User: The target is bacterial small ribosomal subunit protein bS20, and the binder is a nanobody.

Target sequence: MLRHKAQQKSVRQSAKRHERNVAQKSTAKTAIKKALASLGTDEAQTNFQMAIKSLDKLESHGILHKNTVARKKSRLMARLNKSLQQA

Starting nanobody: QVQLQESGGGLVQAGDSLRLSCAASGRTLDDYIRGWFRQAPGKEREFVAASKKRSMYADSVKGRFTISRNNAKNTVYLQMNSLKPEDTAVYYCVASDDVAIFIENDRDAPAYWGQGTQVTVSS

Predicted complex (target, then binder):
Amino acid sequence: MLRHKAQQKSVRQSAKRHERNVAQKSTAKTAIKKALASLGTDEAQTNFQMAIKSLDKLESHGILHKNTVARKKSRLMARLNKSLQQA
Amino acid sequence: QVQLQESGGGLVQAGDSLRLSCAASGRTLDDYIRGWFRQAPGKEREFVAASKKRSMYADSVKGRFTISRNNAKNTVYLQMNSLKPEDTAVYYCVASDDVAIFIENDRDAPAYWGQGTQVTVSS
């Protein structure tokens, strides 16, 4: 009975982590989409800050590797920088 | 050898306007993003505005502050209208070719910083 109890707790904890990870991935995906849609508008700075924070959360929770987060940030910053250079 | 020097700070009342200037010397910064950060006592430094060919603003200052630049004078300006007590802070000008400093507040990114000018807005 103790082995079944420990295994049932492990399954429940794994399912709880999966649900949190899916929610955080979805939050980051939405924030990135909103940031990119706001390029060239007054909303861009705030939206890019939120996208960057969302990516940092994915990294800190181990959902995305640091190298993946760094690459996604670099791509976002390149888009923002290009937008600032256009009159 | 690059130096940024702020001017135009002071004590004003709520609703007043101030214009900050930041002159650069030592090199031209035409290709740099020029901007402003501020830091109130006991708070973290925060982004205010940045400009290259387009400008960005923090939500708290949109519609009230306007950043502009004069590349011939190597100078950037911050026109601050409808000032509020919560705008009280030391204002720092900054120049960087890395947009990340204006988004992540990354202190390790290369940038030139001024020494700061005090803006105090009383009720």

Advisor: All structures and outcomes here are computed predictions, not laboratory measurements.

User: Numbering the nanobody sequentially along its chain, what does I33M+Y57W do?

Advisor: This variant is predicted to bind more weakly, so the starting design remains the incumbent. Ile33 in CDR1 only grazes the target's Asn81 and Leu84, and Tyr57 in CDR2 brushes its Asp42 and Gln45. The variant has no reliable placement on the target. Longer or bulkier side chains may fit these margins poorly, but neither mutation can be singled out.

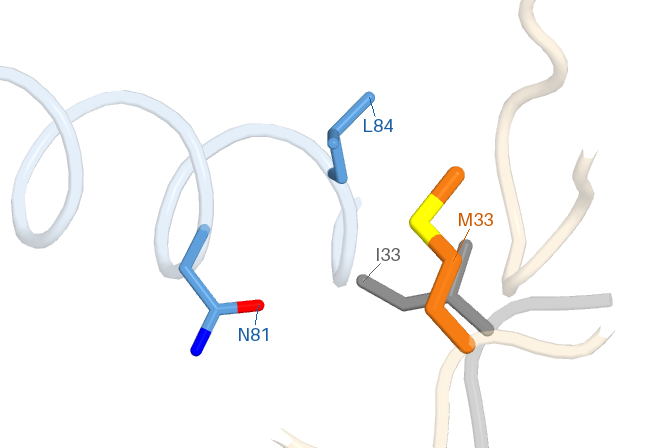
I33M is shown beside target Asn81 and Leu84, with the old side chain gray, the new one orange and target residues blue. Throughout, dashed lines are the polar contacts of just the one model drawn; only those that persist from model to model count as bonds in the text.

User: What about I33L+I103H?

Advisor: The pair is predicted to bind far more weakly and is dropped. Ile103 in CDR3 sits against the target's Gln45, Phe48, Gln49, Ile52, Met77 and Leu80, a largely hydrophobic patch. After the mutations, no dependable pose emerges. A polar histidine there is a plausible cause, though Leu33 could contribute.

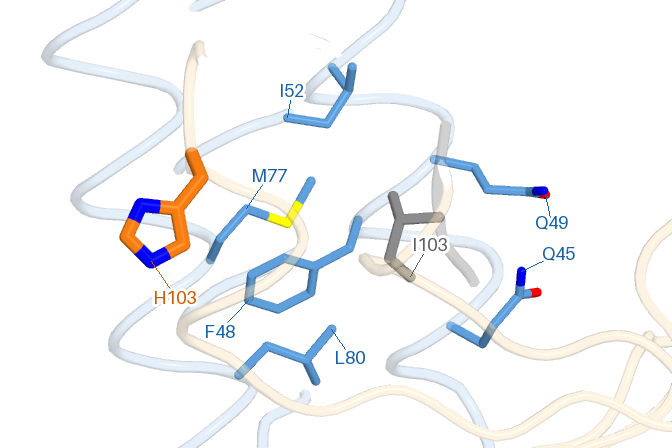
I103H is overlaid on the earlier pose, among target Phe48, Ile52, Met77 and Leu80.

User: How does K52W+K53L fare?

Advisor: Predicted binding is much weaker, and the incumbent stays. In CDR2, Lys52 rests on the target's Leu84 and Gln85, while Lys53 touches Gln85 and makes a backbone-to-backbone hydrogen bond with Leu84. The variant's position is uncertain. Trading flexible, charged side chains for bulky hydrophobic ones may disturb the fit against the end of this target helix.

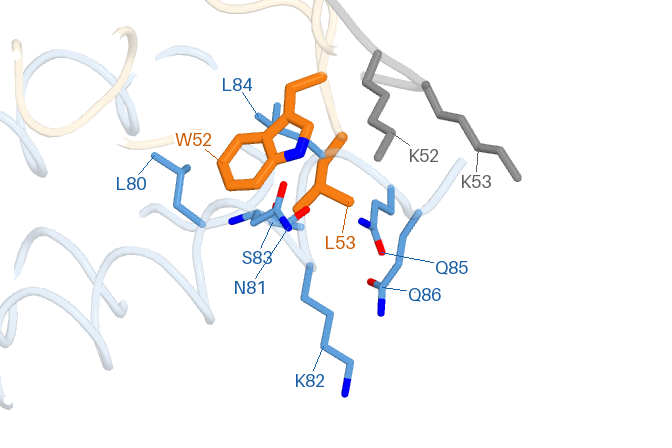
K52W+K53L is superimposed on the earlier pose near target Leu84 and Gln85.

User: And D98T+A100E?

Advisor: This variant is predicted to bind more tightly and becomes the incumbent. Both positions are in CDR3. Neither Asp98 nor Thr98 makes lasting contact with the target, and Glu100 lies against target Met77 just as Ala100 does. The contacts do not explain the gain or show which mutation supplies it.

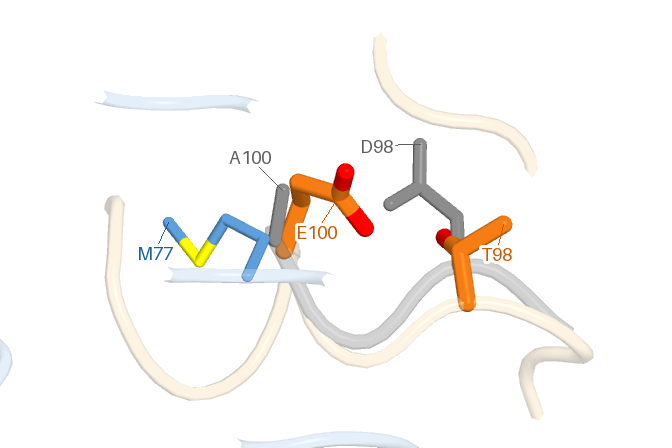
D98T+A100E is shown with target Met77.

User: What happens with K52T+R54L?

Advisor: It is predicted to bind much more weakly and is set aside. Besides shortening Lys52, it removes CDR2's Arg54, which hydrogen-bonds to the backbone of target Gly40 and Gln86, pairs backbones with Leu84, and leans on Leu84 and Gln86. No trustworthy pose remains. Leucine's side chain cannot donate hydrogen bonds, which may matter, but the two mutations are not separated.

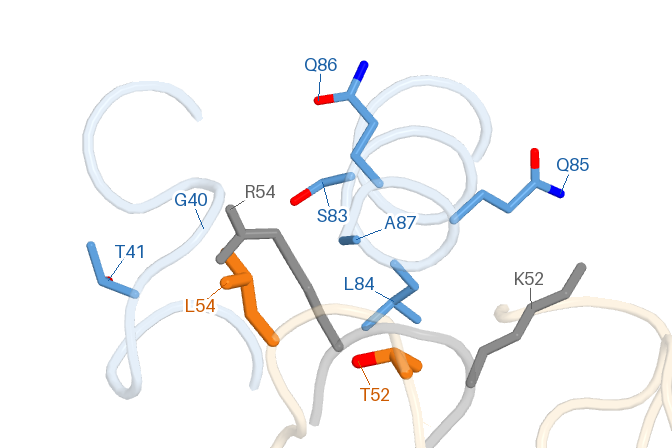
K52T+R54L is laid over the earlier pose, with target Gly40, Leu84, Gln85 and Gln86.

User: What does I103H do alone?

Advisor: On its own it is predicted to bind far more weakly, so Ile103 stays. The isoleucine nestles among target Gln45, Phe48, Gln49, Met77 and Leu80, whereas the histidine variant finds no convincing placement. This mutation is thus enough to upset the modelled complex, probably because a flat, polar ring suits the patch less well than a branched hydrocarbon.

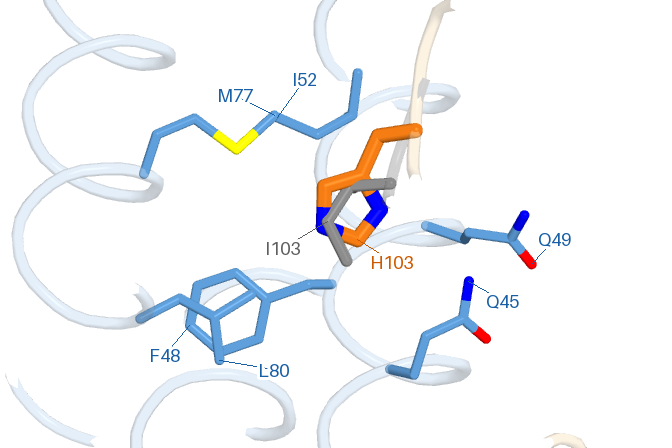
I103H is placed on the earlier pose beside target Gln45, Phe48, Met77 and Leu80.

User: How about V99L?

Advisor: With leucine, the nanobody is predicted to bind more weakly, and valine is kept. Both touch target Met77, Leu80 and Asn81 from CDR3, but in the variant the neighbouring binder residue Glu100 loses contact with Met77. The longer side chain may nudge the loop away.

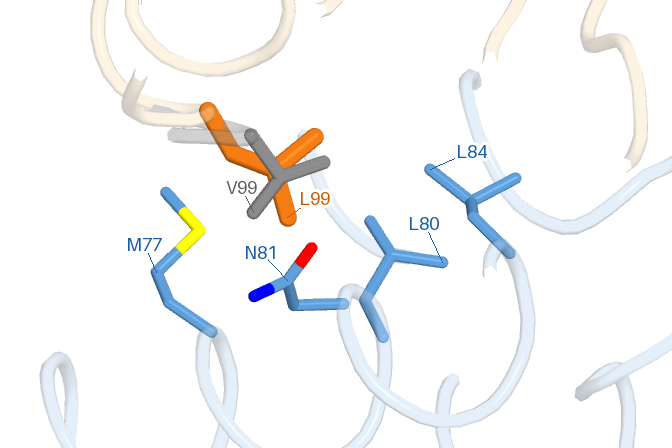
V99L is shown against target Met77, Leu80, Asn81 and Leu84.

User: And V99F?

Advisor: The variant is predicted to bind far more weakly and is discarded. Where valine fits against target Met77, Leu80 and Asn81, phenylalanine leaves the pose unresolved. Together with the leucine result, this suggests little spare room at binder position 99.

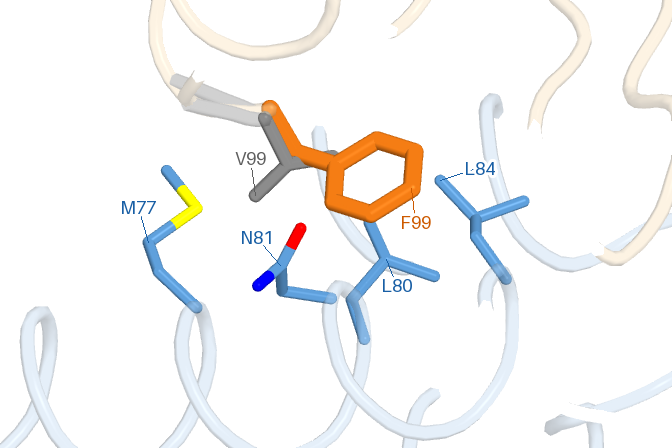
V99F is overlaid on the earlier pose near target Met77, Leu80, Asn81 and Leu84.

User: What comes of E104Y?

Advisor: It is predicted to bind more tightly and takes over as the incumbent. Glu104 in CDR3 touches target Ile52 and Met77 and forms a salt bridge with Lys73. Tyrosine gives up that bridge but keeps the hydrophobic contacts, which its ring may serve better. Elsewhere, binder Met56 gains contact with target Ala44, and binder Tyr57 settles against target Asp42 with a backbone hydrogen bond.

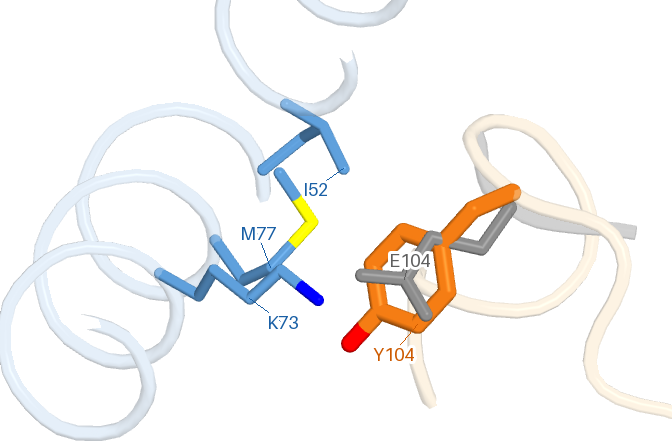
E104Y is shown with target Ile52, Lys73 and Met77.

User: What does Y104M do?

Advisor: Methionine is predicted to bind much more weakly here, so tyrosine stays. Met104 still reaches target Ile52 and Met77 and also touches Lys73, while binder Tyr57 loses its hold on target Asp42. Hydrophobicity alone seems insufficient, and the ring's broad, rigid shape may be what helps.

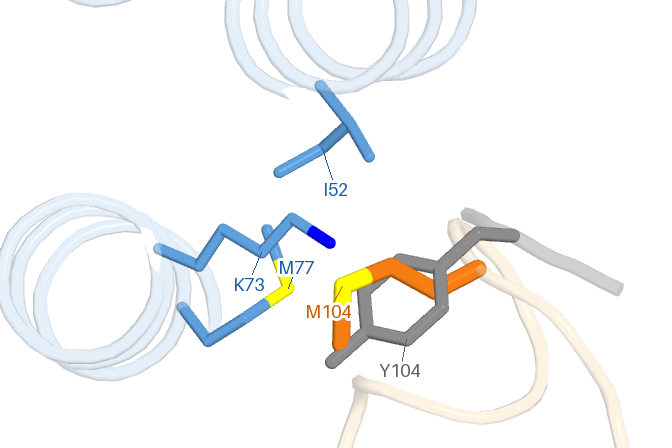
Y104M is shown beside target Ile52, Lys73 and Met77.

User: How does V99P compare?

Advisor: It is predicted to bind about as tightly, and the incumbent is unchanged. In the incumbent, Val99 touches target Met77, Leu80, Asn81 and Leu84, and its backbone hydrogen-bonds to Asn81. Proline loses that bond and the Leu84 contact but keeps the rest. Binder Tyr57 lets go of target Asp42, while framework Lys62 gains a hydrogen bond to Asp42's backbone. Proline is compact, consistent with a size limit here.

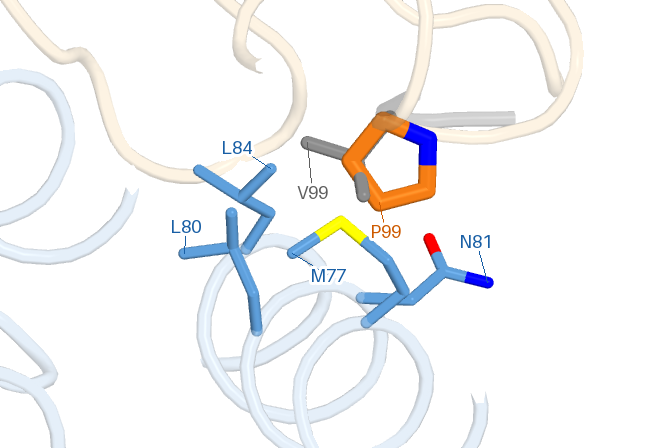
V99P is shown with target Met77, Leu80, Asn81 and Leu84.

User: What about A58G+D97R+V99P?

Advisor: This combination is predicted to bind more tightly, and all three mutations pass into the new incumbent. CDR2 position 58 has no steady target contact as alanine or glycine. In CDR3, Arg97 just reaches target Asn81, where Asp97 has no lasting contact, and Pro99 sits as it does in the single variant. Binder Met56 and Tyr57 lose their contacts with target Ala44 and Asp42, respectively. Since V99P alone is neutral, the gain probably involves one or both of the other mutations, but the contacts leave it unexplained.

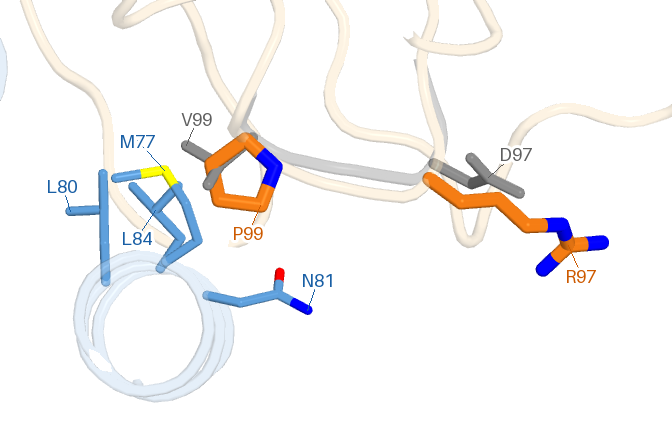
D97R and V99P are shown near target Met77, Leu80, Asn81 and Leu84.

User: What is the effect of K52M?

Advisor: The variant is predicted to bind far more weakly, so Lys52 is retained. Methionine keeps the contact with target Leu84 but loses Gln85. Binder Lys53 also shifts from Gln85 to Leu84, binder Arg54 leaves target Gly40 for a salt bridge with Asp42, and framework Phe47 loses target Gln45. As methionine is similar in size, lysine's charged tip may be what keeps CDR2 seated.

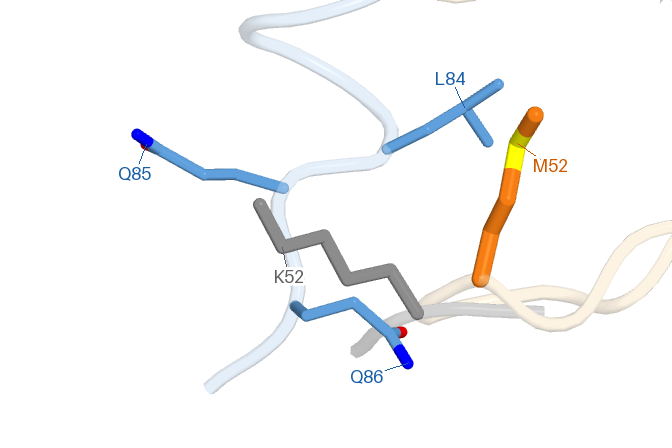
K52M is shown with target Leu84, Gln85 and Gln86.

User: And Y104M on this incumbent?

Advisor: Here it is predicted to bind more weakly and is not kept. Tyr104 spans target Ile52 and Met77, whereas Met104 holds only Ile52. Methionine trails tyrosine in both backgrounds, supporting the inference that a ring covers this surface better.

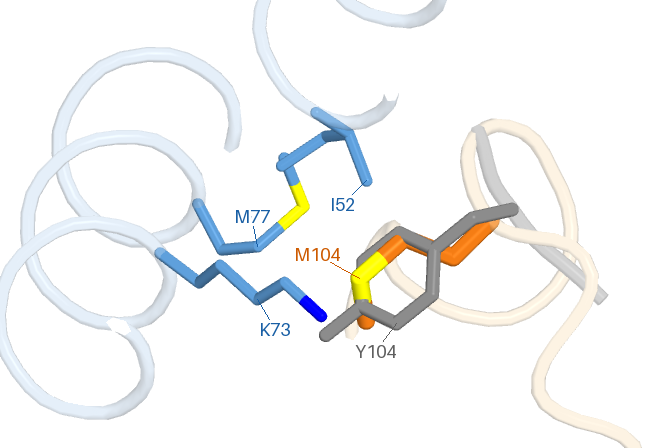
Y104M is shown near target Ile52, Lys73 and Met77.

User: What does S96A change?

Advisor: Predicted binding is essentially the same, and the incumbent stands. Neither serine nor alanine at this CDR3 position makes sustained contact with the target, so the hydroxyl appears dispensable.

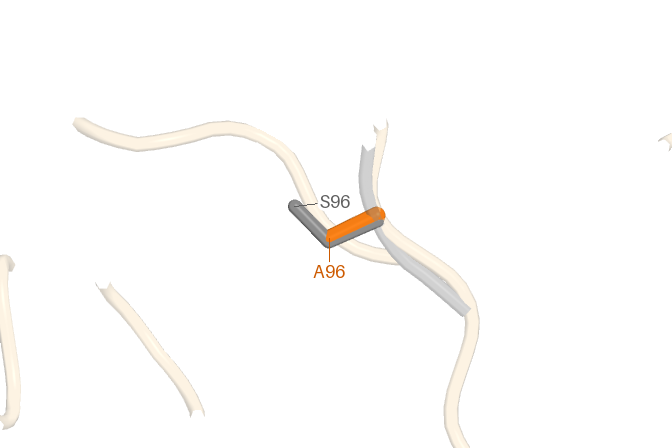
S96A is shown with no target residue close enough to draw.

User: How does R34M fare?

Advisor: It is predicted to bind about equally well and is not carried forward. This CDR1 position has no persistent target contact as arginine or methionine, which may be why removing the charge matters little.

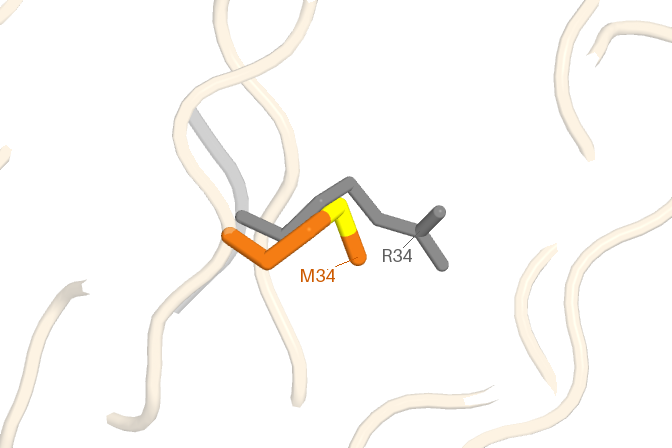
R34M is shown with no target residue near enough to include.

User: Which design is best overall?

Advisor: The incumbent carrying A58G+D97R+D98T+V99P+A100E+E104Y is predicted to bind far more tightly than the starting nanobody, with a confidently modelled interface.

Its sequence is: QVQLQESGGGLVQAGDSLRLSCAASGRTLDDYIRGWFRQAPGKEREFVAASKKRSMYGDSVKGRFTISRNNAKNTVYLQMNSLKPEDTAVYYCVASRTPEIFIYNDRDAPAYWGQGTQVTVSS

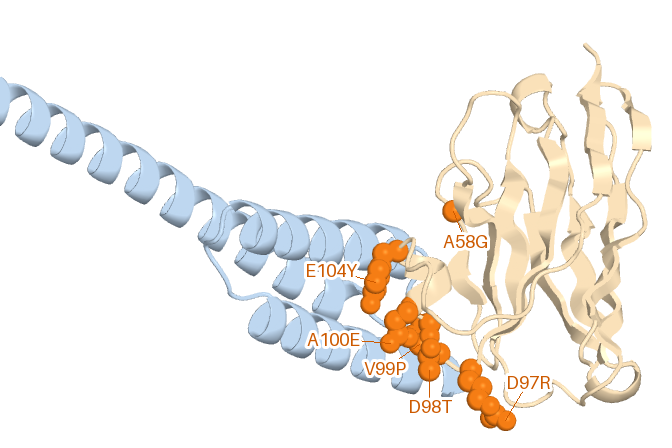
The whole final complex is shown with the target pale blue, the binder pale orange and side chains that differ from the start as orange spheres.

User: What does this target want from a binder?

Advisor: The predictions favor a CDR3 that covers the hydrophobic helical surface formed by target Phe48, Ile52, Met77 and Leu80. That means a branched hydrophobic isoleucine at binder position 103, tyrosine at 104 across Ile52 and Met77, and a compact valine or proline at 99. Binder Glu100 also touches Met77, and the backbone of binder Phe102 hydrogen-bonds to target Gln45.

In CDR2, they favor keeping long, basic side chains near the target's C-terminus, with the evidence clearest for Lys52. Binder Lys53 and Arg54 pair backbones with target Leu84, and Arg54 also bonds to the backbone of Ser83 and Gln86. Further modelled support, untested by mutation, comes from binder Met56 on target Gln45, Leu80 and Leu84, Phe47 on Gln45, Asp59 bonding to Thr46, and Lys62 forming a salt bridge with Glu43.

The predictions disfavor histidine at binder position 103, leucine or phenylalanine at 99, methionine at 52 or 104, and the tested pairs that strip charge from positions 52 to 54 or enlarge the side chains at the 33 and 57 margins. The salt bridge to target Lys73 appears expendable when tyrosine takes position 104.